# Side-chain substitutions in an antibody Fv against a bacterial PEGA domain-containing protein

The binder, an antibody Fv, covers a surface of a bacterial PEGA domain-containing protein formed mostly by loops, with a few adjoining strand residues. All structures and outcomes described here are computed, and none is measured.

Target sequence: MEFFTVSCLRRGRVSVDGLYQGENKTGGTLKVFQCRAGLHDVSLECKIGQKCREMTQRVLISGTNAIVPLVIGFVCEVQDGSDLERH

Starting Fv: VH: QVQLQQSGAELARPGASVKLSCKATGYTFTDYPTQWVKQRPGQGMEWIGAISLDFDETRYTQKFKGKATLTADKSSSTAFMQLRSLASEDSAVYYCARLDLSDVGIYFSYWGQGTTLTVSS VL: QAVVTQESALTTSPGETVTLTCRSSTGAVTTSNQANWVQEKPDHLFTGLIGGTSNRAPGVPARFSGSLIGDKAALTITGAQTEDEAIYFCALAIRGNYVFGGGTKLTVL

Backbone model:
């Protein structure tokens, strides 16, 4: 079993190979996820303003453990600046 | 308030075993790995290993495999490190520390006060 | 066997900028090494300063910053203060374990 976290400024929904796994964090603490070793599509769906955005990275996950999980970083910034405006 | 309270100083003879403790208060013990560090004068710090109760996983640096055994008791929120076959090189100050998996990084956030182990013949 | 190397000692003055470095024997330090900086003050008082290469722990003064400089992790203190006199350890995640450097004694005169 391999272990990873999903780091982003925003809280979001994590999926691995299209299967929902939970939210990336709670109260600033990252959730540790498990998967089999190998190449995975890791997705984070986060809400930026009033819009949902899903980002996907194709990541080789191997040589990890629960003490030193792989950190997969996403940038949850506005797509074109419109999400920075107050609604 | 987060606190890691370590057991008192130990004096042991070569070949003996000792079990050091690290009691966690002020947080949900099972949510954070507990790591152990050895400090000797002139050698800096050595990472011994860590235990994660969420995943029932224990990790050791190769040097400490067979020397150290990490365990924990969830009901008392206490981590333990047993050191076996003690020798003079095991004389050191041993620390426990909490490992935080934060959205702004991984931290060695809170440290115990240290336990001094002296091995003398 | 991985070795993490730090300057053994550095001296600075109040108000000056000082940079401590952290090198790995296994190669260039990258973000995957999760560089950590820990401060030891007298009586074995340890405080986590930086995690994840560049992220300050909550409550750590803004004068502390972490970065990658060349092949090394770096801790920079911008506007050093007398209370910053301490031993600073870096730790790197290498092959699934953390490896500590030998520590840098910072003197502020």
């Amino acid at each position: 079993m391999e272990f990873f976290t999903v780091s982003c400024l925003r809280r979001g929904r994590v999926s691995v190979d299209g299967l929902y796994q939970g939210e990336n964090k709670t109260g600033g603490t990252l959730k540790v996820f498990q998967c089999r070793a190998g190449l995975h599509d890791v997705s984070l769906e986060c809400k930026i303003g009033q819009k949902c955005r899903e980002m996907t990275q194709r990541v080789l996950i191997s040589g990890t453990n629960a003490i030193v999980p792989l950190v997969i970083g996403f940038v949850c910034e506005v797509q074109d600046g419109s999400d920075l405006e107050r609604h | 308030q987060v606190q890691l309270q370590q057991s008192g100083a130990e004096l042991a003879r070569p070949g003996a075993s000792v079990k050091l403790s690290c009691k966690a208060t002020g947080y949900t013990f099972t949510d954070y790995p507990t790591q152990w560090v050895k400090q000797r004068p002139g050698q800096g710090m050595e990472w011994i290993g860590a235990i994660s109760l969420d995943f029932d996983e224990t990790r050791y640096t190769q040097k400490f495999k067979g020397k150290a055994t990490l365990t924990a008791d969830k009901s008392s929120s206490t981590a333990f490190m047993q050191l076996r076959s003690l020798a003079s090189e095991d004389s050191a100050v041993y620390y426990c520390a909490r490992l935080d998996l934060s959205d702004v990084g991984i931290y060695f956030s809170y440290w115990g006060q240290g336990t001094t182990l002296t091995v003398s013949s | 066997q991985a070795v993490v190397t730090q300057e053994s000692a550095l001296t600075t003055s109040p108000g000056e900028t000082v940079t401590l470095t952290c090198r790995s024997s296994t190669g260039a330090v990258t973000t995957s090494n999760q560089a950590n900086w820990v401060q030891e003050k007298p009586d074995h008082l340890f405080t986590g300063l930086i995690g994840g290469t560049s992220n300050r722990a909550p409550g750590v003064p803004a004068r502390f910053s972490g970065s990658l400089i060349g092949d090394k992790a770096a801790l920079t203190i911008t506007g050093a203060q007398t209370e910053d006199e301490a031993i600073y350890f870096c730790a790197l995640a290498i092959r699934g374990n953390y490896v500590f450097g030998g520590g840098t004694k910072l003197t502020v005169l």

Binder residues carry H: (heavy chain) or L: (light chain), and target residues have no prefix. Numbering is sequential along each chain, not by an antibody scheme. Each variant is compared with the parent sequence, the best design up to that point.

## The pocket around Ile67

The first variant changes H:Pro33 to Asp and H:Ala50 to Phe. Both original residues, along with framework H:Trp47, lie against Ile67. The calculation strongly disfavors the pair, and no reliable pose emerges. A charge and a bulky ring probably suit this close, nonpolar enclosure poorly.

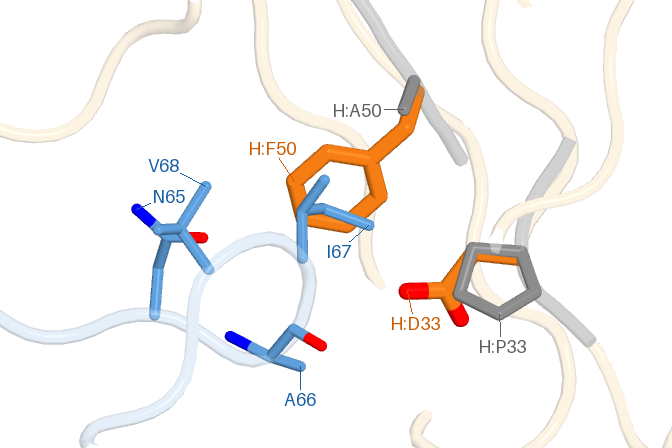
H:Pro33 to Asp and H:Ala50 to Phe are overlaid on the parent pose near Asn65 to Val68, with old side chains gray, new ones orange and target residues blue. In every panel, a dashed line is a polar contact in that particular model; the text counts only contacts that most of the models share.

In CDR-H3, H:Leu99 to Phe is combined with H:Leu101 to Ala. H:Leu99 contacts Ile67, while H:Leu101 rests on Pro69 and forms a main-chain hydrogen bond with Leu30. This variant ranks far lower. Its placement is uncertain, but crowding at H:99 or lost nonpolar surface at H:101 could be responsible.

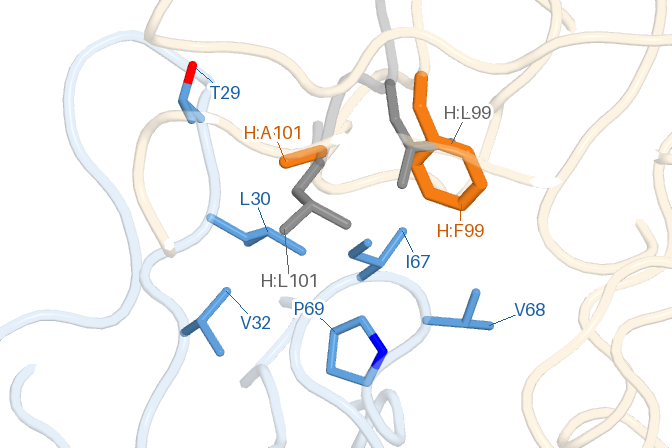
H:Leu99 to Phe and H:Leu101 to Ala are shown with Leu30, Val32, Ile67 and Pro69.

## CDR-H2 and the Phe3 and Ala66 patch

H:Phe55 to Ser replaces a ring nestled among Phe3, Val32, Gln34 and Ala66, and H:Ile106 to Ser replaces a side chain that grazes Val71. The result is a poorer predicted binder. H:Ser55 only brushes Ala66, H:Ser106 makes no lasting contact, and H:Glu57 loses its packing against Asn65. The vacated patch is the likelier cause.

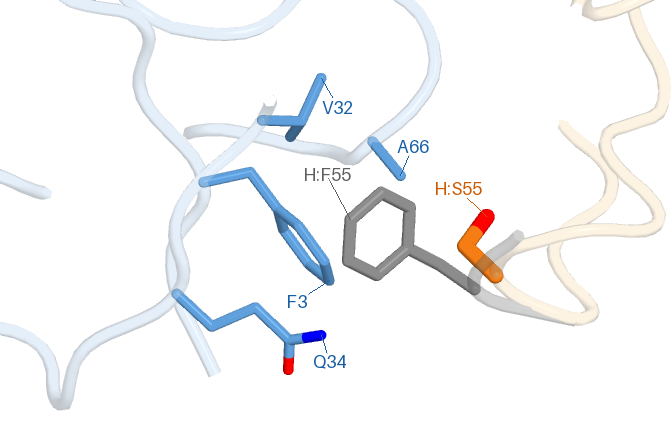
H:Phe55 to Ser is shown with Phe3, Val32, Gln34 and Ala66.

Nearby, H:Glu57 to His accompanies H:Arg59 to Asn. Both original side chains lie against Asn65, and H:Glu57 also contacts Ala66 and hydrogen bonds to its backbone. The variant ranks lower. H:His57 meets Phe3 and Ala66 without that bond, H:Asn59 scarcely reaches Asn65 or Ile67, and H:Asp103 loosens from Lys25 and Gly28. Reach and hydrogen-bond geometry appear to matter here.

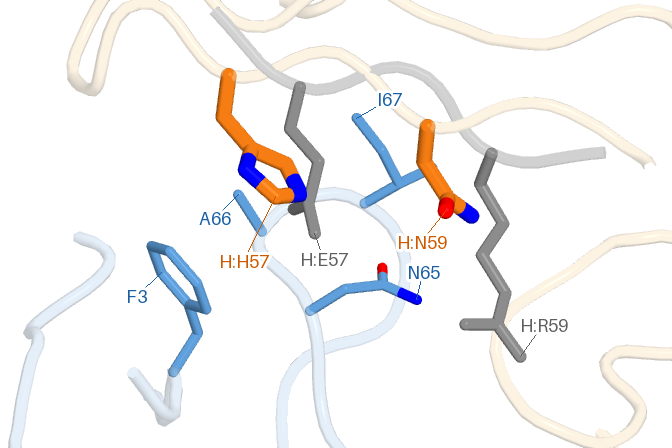
H:Glu57 to His and H:Arg59 to Asn are shown with Phe3, Asn65, Ala66 and Ile67.

## Heavy-chain contacts across the site

H:Leu99 to Phe is next paired with H:Leu101 to Val, altering the leucines on Ile67 and Pro69. The calculation disfavors this combination. H:Phe99 only skims Ile67, and H:Val101 bonds to and packs against Leu30 but leaves Pro69. Valine may be too short to span the site.

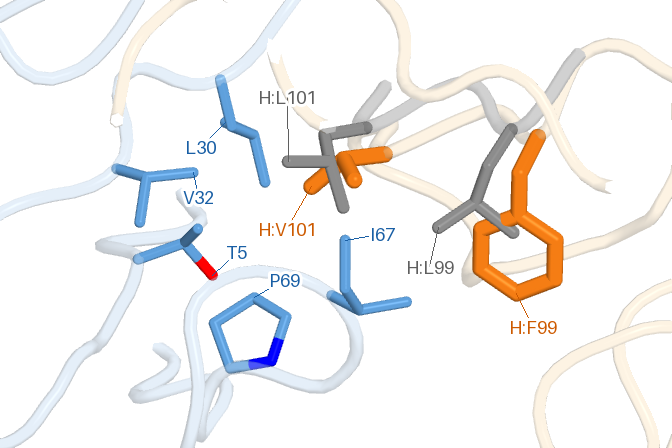
H:Leu99 to Phe and H:Leu101 to Val are shown with Thr5, Leu30, Val32, Ile67 and Pro69.

H:Tyr32 to Arg and H:Ile106 to Thr alter residues that lightly touch Thr29 and Val71, respectively. The ranking is essentially unchanged, and the parent sequence stays. H:Arg32 packs against Thr29 and hydrogen bonds to it, while H:Thr106 loses contact and H:Asp103 stops packing on Gly28. Gains and losses may cancel, or these edge contacts may count for little.

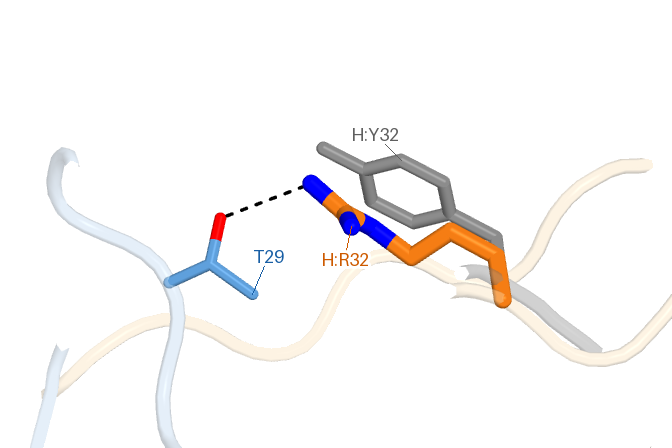
H:Tyr32 to Arg is shown beside Thr29.

Another variant combines H:Phe55 to Asn, in the Phe3 patch, with H:Arg59 to Leu, beside Asn65. It is a poorer predicted binder, with no dependable pose. The pair plausibly mismatches both sites, offering an amide to a largely nonpolar patch and a hydrocarbon to a polar residue.

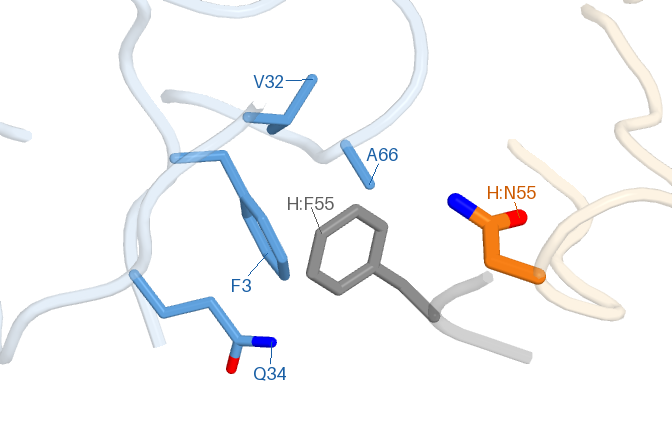
H:Phe55 to Asn is shown with Phe3, Val32, Gln34 and Ala66.

H:Ser102 to Gln alters a residue grazing Gly28 and Leu30. With it comes H:Asp103 to Ala, at a residue that forms a salt bridge with Lys25 and hydrogen bonds through its backbone to Ser7 and Gly28. The pair ranks lower. H:Gln102 adds no contact, H:Ala103 keeps only the Ser7 bond, and H:Leu101 loses its bond to Leu30. The carboxylate probably helps hold the loop in place.

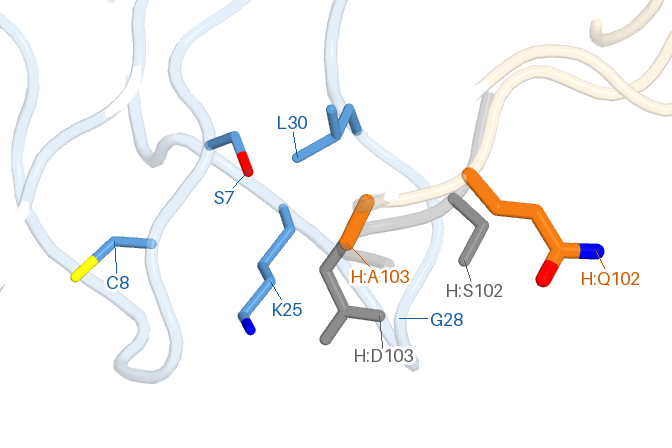
H:Ser102 to Gln and H:Asp103 to Ala are shown with Ser7, Cys8, Lys25, Gly28 and Leu30.

## Both chains along Asn65 to Val68

H:Leu99 to Thr and L:Tyr98 to Ser shorten the side chains covering Ile67 and Val68, respectively. The variant ranks far lower and cannot be placed with confidence. Small hydroxyl-bearing residues would likely leave this hydrophobic stretch poorly covered.

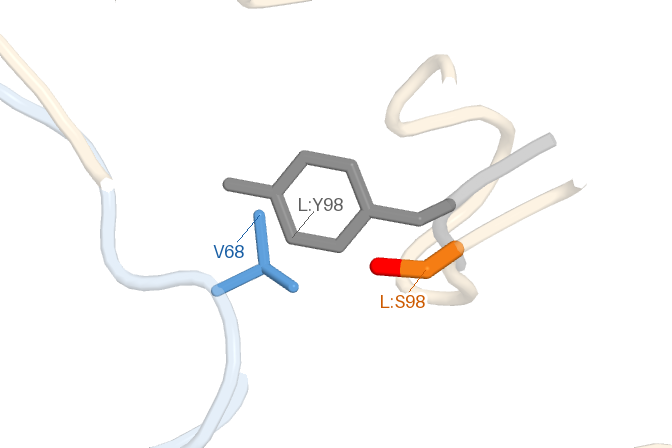
L:Tyr98 to Ser is shown beside Val68.

H:Leu99 to Trp, at Ile67, is joined by L:Gly96 to Ile, whose glycine backbone hydrogen bonds to Asn65. The calculation strongly disfavors them and gives no trustworthy pose. Either may add too much bulk, and isoleucine also restricts backbone conformations open to glycine.

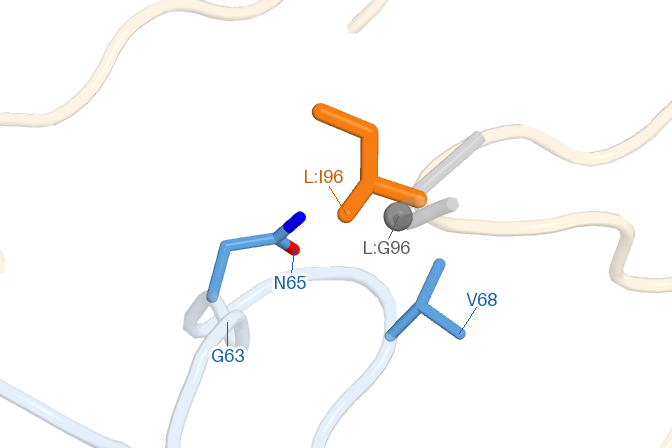
L:Gly96 to Ile is shown with Gly63, Asn65 and Val68.

H:Glu57 to Asn and L:Tyr98 to Leu replace the hydrogen-bond partner of Ala66 and the ring on Val68. A much poorer predicted binder results, again without a settled pose. Asparagine may fall short of Ala66, and leucine may not replace the ring's flat surface.

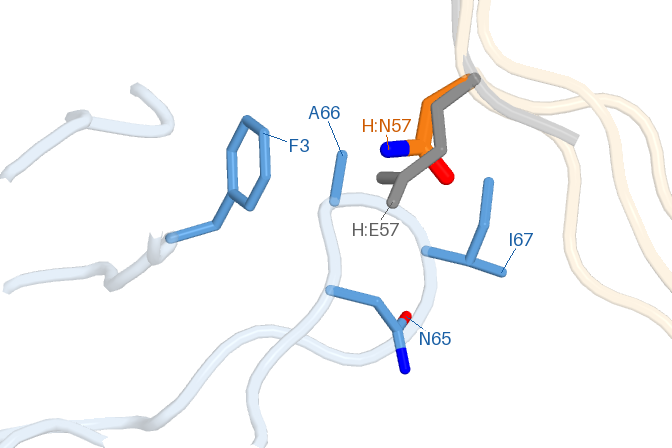
H:Glu57 to Asn is shown with Phe3, Asn65, Ala66 and Ile67.

## The CDR-H3 loop

H:Val104 to Ala changes a residue with no persistent target contact, and H:Ile106 to Thr changes the one grazing Val71. This variant ranks higher and becomes the parent sequence. Neither new residue steadily touches the target, and H:Asp103 loses its packing on Gly28, so the contacts do not explain the gain. An effect on loop conformation is possible.

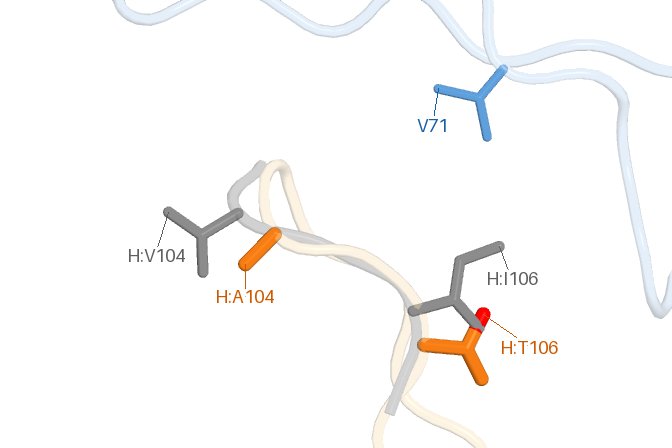
H:Val104 to Ala and H:Ile106 to Thr are shown with Val71.

On this background, H:Leu101 to Phe is combined with H:Ser102 to Thr. The leucine bonds to Leu30 and rests on Pro69, while the serine brushes Gly28 and Leu30. The calculation strongly favors the pair, and both are carried forward. H:Phe101 keeps the main-chain bond and spans Val32, Ile67 and Pro69. H:Thr102 remains marginal, and H:Tyr32 now packs against Thr29. Fuller coverage of the hydrophobic surface is the likely reason, although the ring is not tested alone.

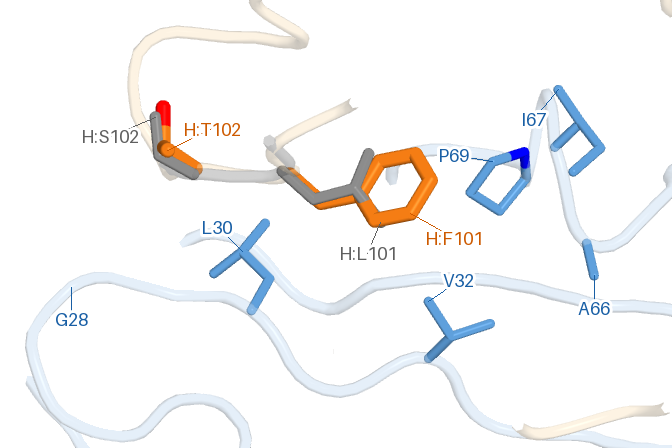
H:Leu101 to Phe and H:Ser102 to Thr are shown with Gly28, Leu30, Val32, Ile67 and Pro69.

H:Leu99 to Glu is then tested with H:Asp103 to Asn. In the current parent sequence, the leucine only grazes Ile67, and the aspartate bonds to Ser7, the Cys8 backbone and Lys25. The variant ranks lower. H:Asn103 still bonds to Ser7 and Cys8 but forfeits the salt bridge. H:Glu99 lies against Ile67 and H:Phe101 gains contacts, while H:Trp47 leaves Ile67 and other contacts weaken. Removing a paired charge and placing another against hydrocarbon may both be costly.

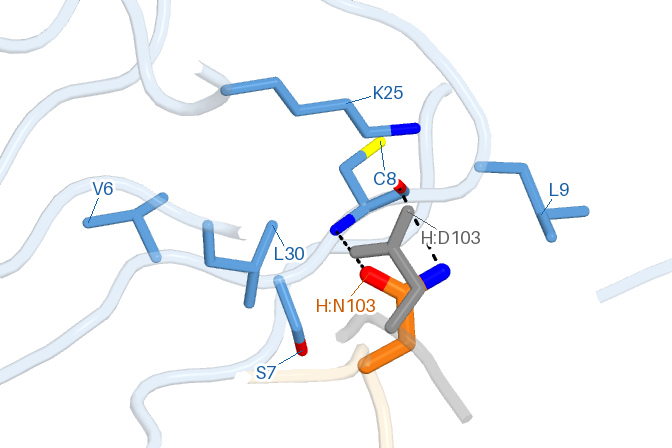
H:Asp103 to Asn is shown with Ser7, Cys8, Lys25 and neighboring target residues.

## The nonpolar surface around Val32 and Ile67

H:Phe55 to Tyr adds a hydroxyl to the ring in the Phe3 patch, and H:Leu99 to Phe enlarges the residue grazing Ile67. Together they give a much poorer predicted binder. H:Tyr55 keeps its packing and adds a hydrogen bond to the Val32 backbone, while H:Phe99 remains marginal, so the contacts offer no explanation. Phenylalanine at H:99 is suspect because every variant carrying it ranks lower, but a cost of burying the hydroxyl cannot be excluded.

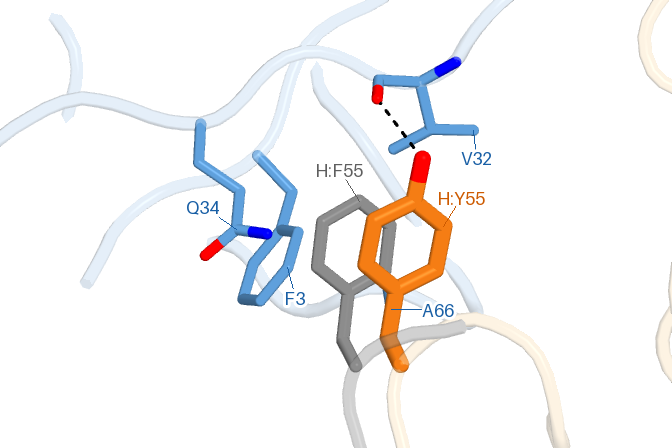
H:Phe55 to Tyr is shown with Phe3, Val32, Gln34 and Ala66.

H:Pro33 to Gly removes a ring lying on Ile67, and H:Ser52 to Phe enlarges a residue skimming Ala66 and Ile67. The calculation disfavors this pair by a wide margin. H:Gly33 makes no stable contact, H:Phe52 packs against Ala66, and H:Glu57 slips from Asn65. The Ile67 pocket probably loses a wall, and the new ring may crowd its neighbors.

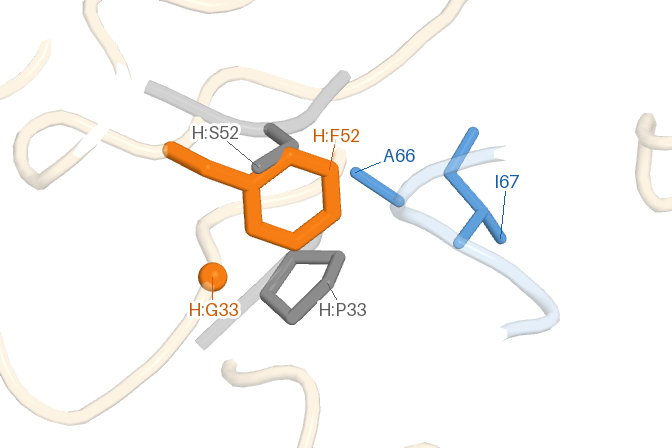
H:Pro33 to Gly and H:Ser52 to Phe are shown with Ala66 and Ile67.

H:Phe101 to Ser and H:Thr102 to Lys replace the ring across Val32, Ile67 and Pro69 and its neighbor near Gly28 and Leu30. The variant ranks far lower. H:Ser101 holds only Leu30, H:Lys102 just brushes Gly28, and L:Gln34 gains a bond to the Pro69 backbone. H:Asp103 loses its bonds to Ser7 and Cys8, and H:Glu57 its packing on Ala66. The main-chain bond to Leu30 survives, suggesting that it cannot make up for lost side-chain packing.

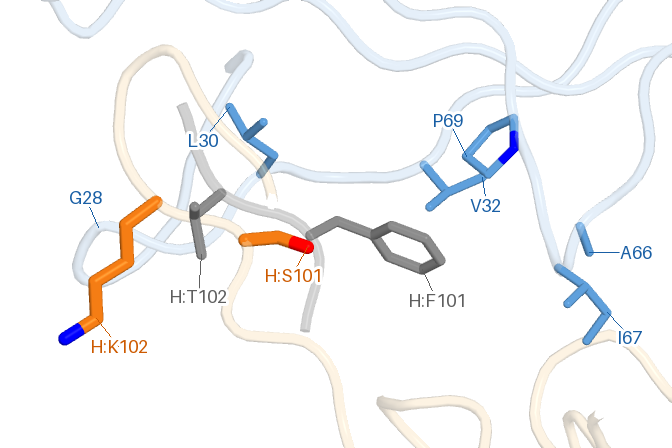
H:Phe101 to Ser and H:Thr102 to Lys are shown with Gly28, Leu30, Val32, Ile67 and Pro69.

## The overall interface

The best design carries H:Phe101, H:Thr102, H:Ala104 and H:Thr106. It ranks far higher than the starting Fv, and its interface is predicted with confidence.

Best design: VH: QVQLQQSGAELARPGASVKLSCKATGYTFTDYPTQWVKQRPGQGMEWIGAISLDFDETRYTQKFKGKATLTADKSSSTAFMQLRSLASEDSAVYYCARLDFTDAGTYFSYWGQGTTLTVSS VL: QAVVTQESALTTSPGETVTLTCRSSTGAVTTSNQANWVQEKPDHLFTGLIGGTSNRAPGVPARFSGSLIGDKAALTITGAQTEDEAIYFCALAIRGNYVFGGGTKLTVL

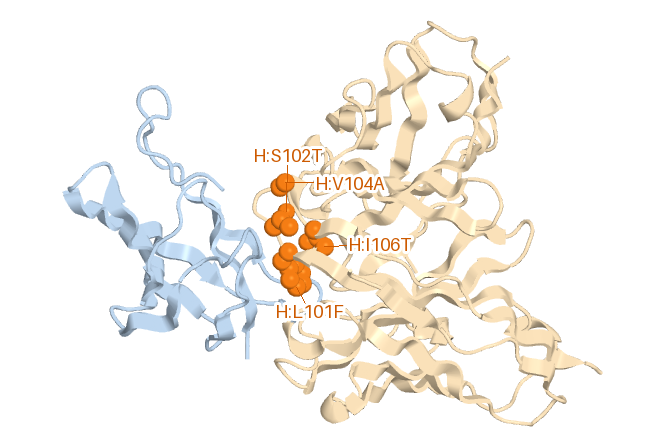
The whole complex is shown with the target pale blue, the binder pale orange and the substituted side chains as orange spheres.

Because substitutions come in pairs, the preferences at single positions are inferences. The predictions favor a close nonpolar enclosure of Ile67 by H:Pro33, H:Trp47 and H:Ala50, with leucine retained at H:99. They favor aromatic rings on the surrounding surface: H:Phe101 across Val32, Ile67 and Pro69, H:Phe55 among Phe3, Val32, Gln34 and Ala66, and L:Tyr98 on Val68.

At the polar rim, they favor an acidic H:Asp103 facing Lys25, long H:Glu57 and H:Arg59 side chains along Asn65 and Ala66, and glycine at L:96. Smaller residues at H:104 and H:106 are favored together, without steady target contact. The changes to avoid, by these predictions, are added bulk or charge in the Ile67 pocket, small or polar replacements for the rings at H:55, H:101 and L:98, and loss of the Lys25 salt bridge.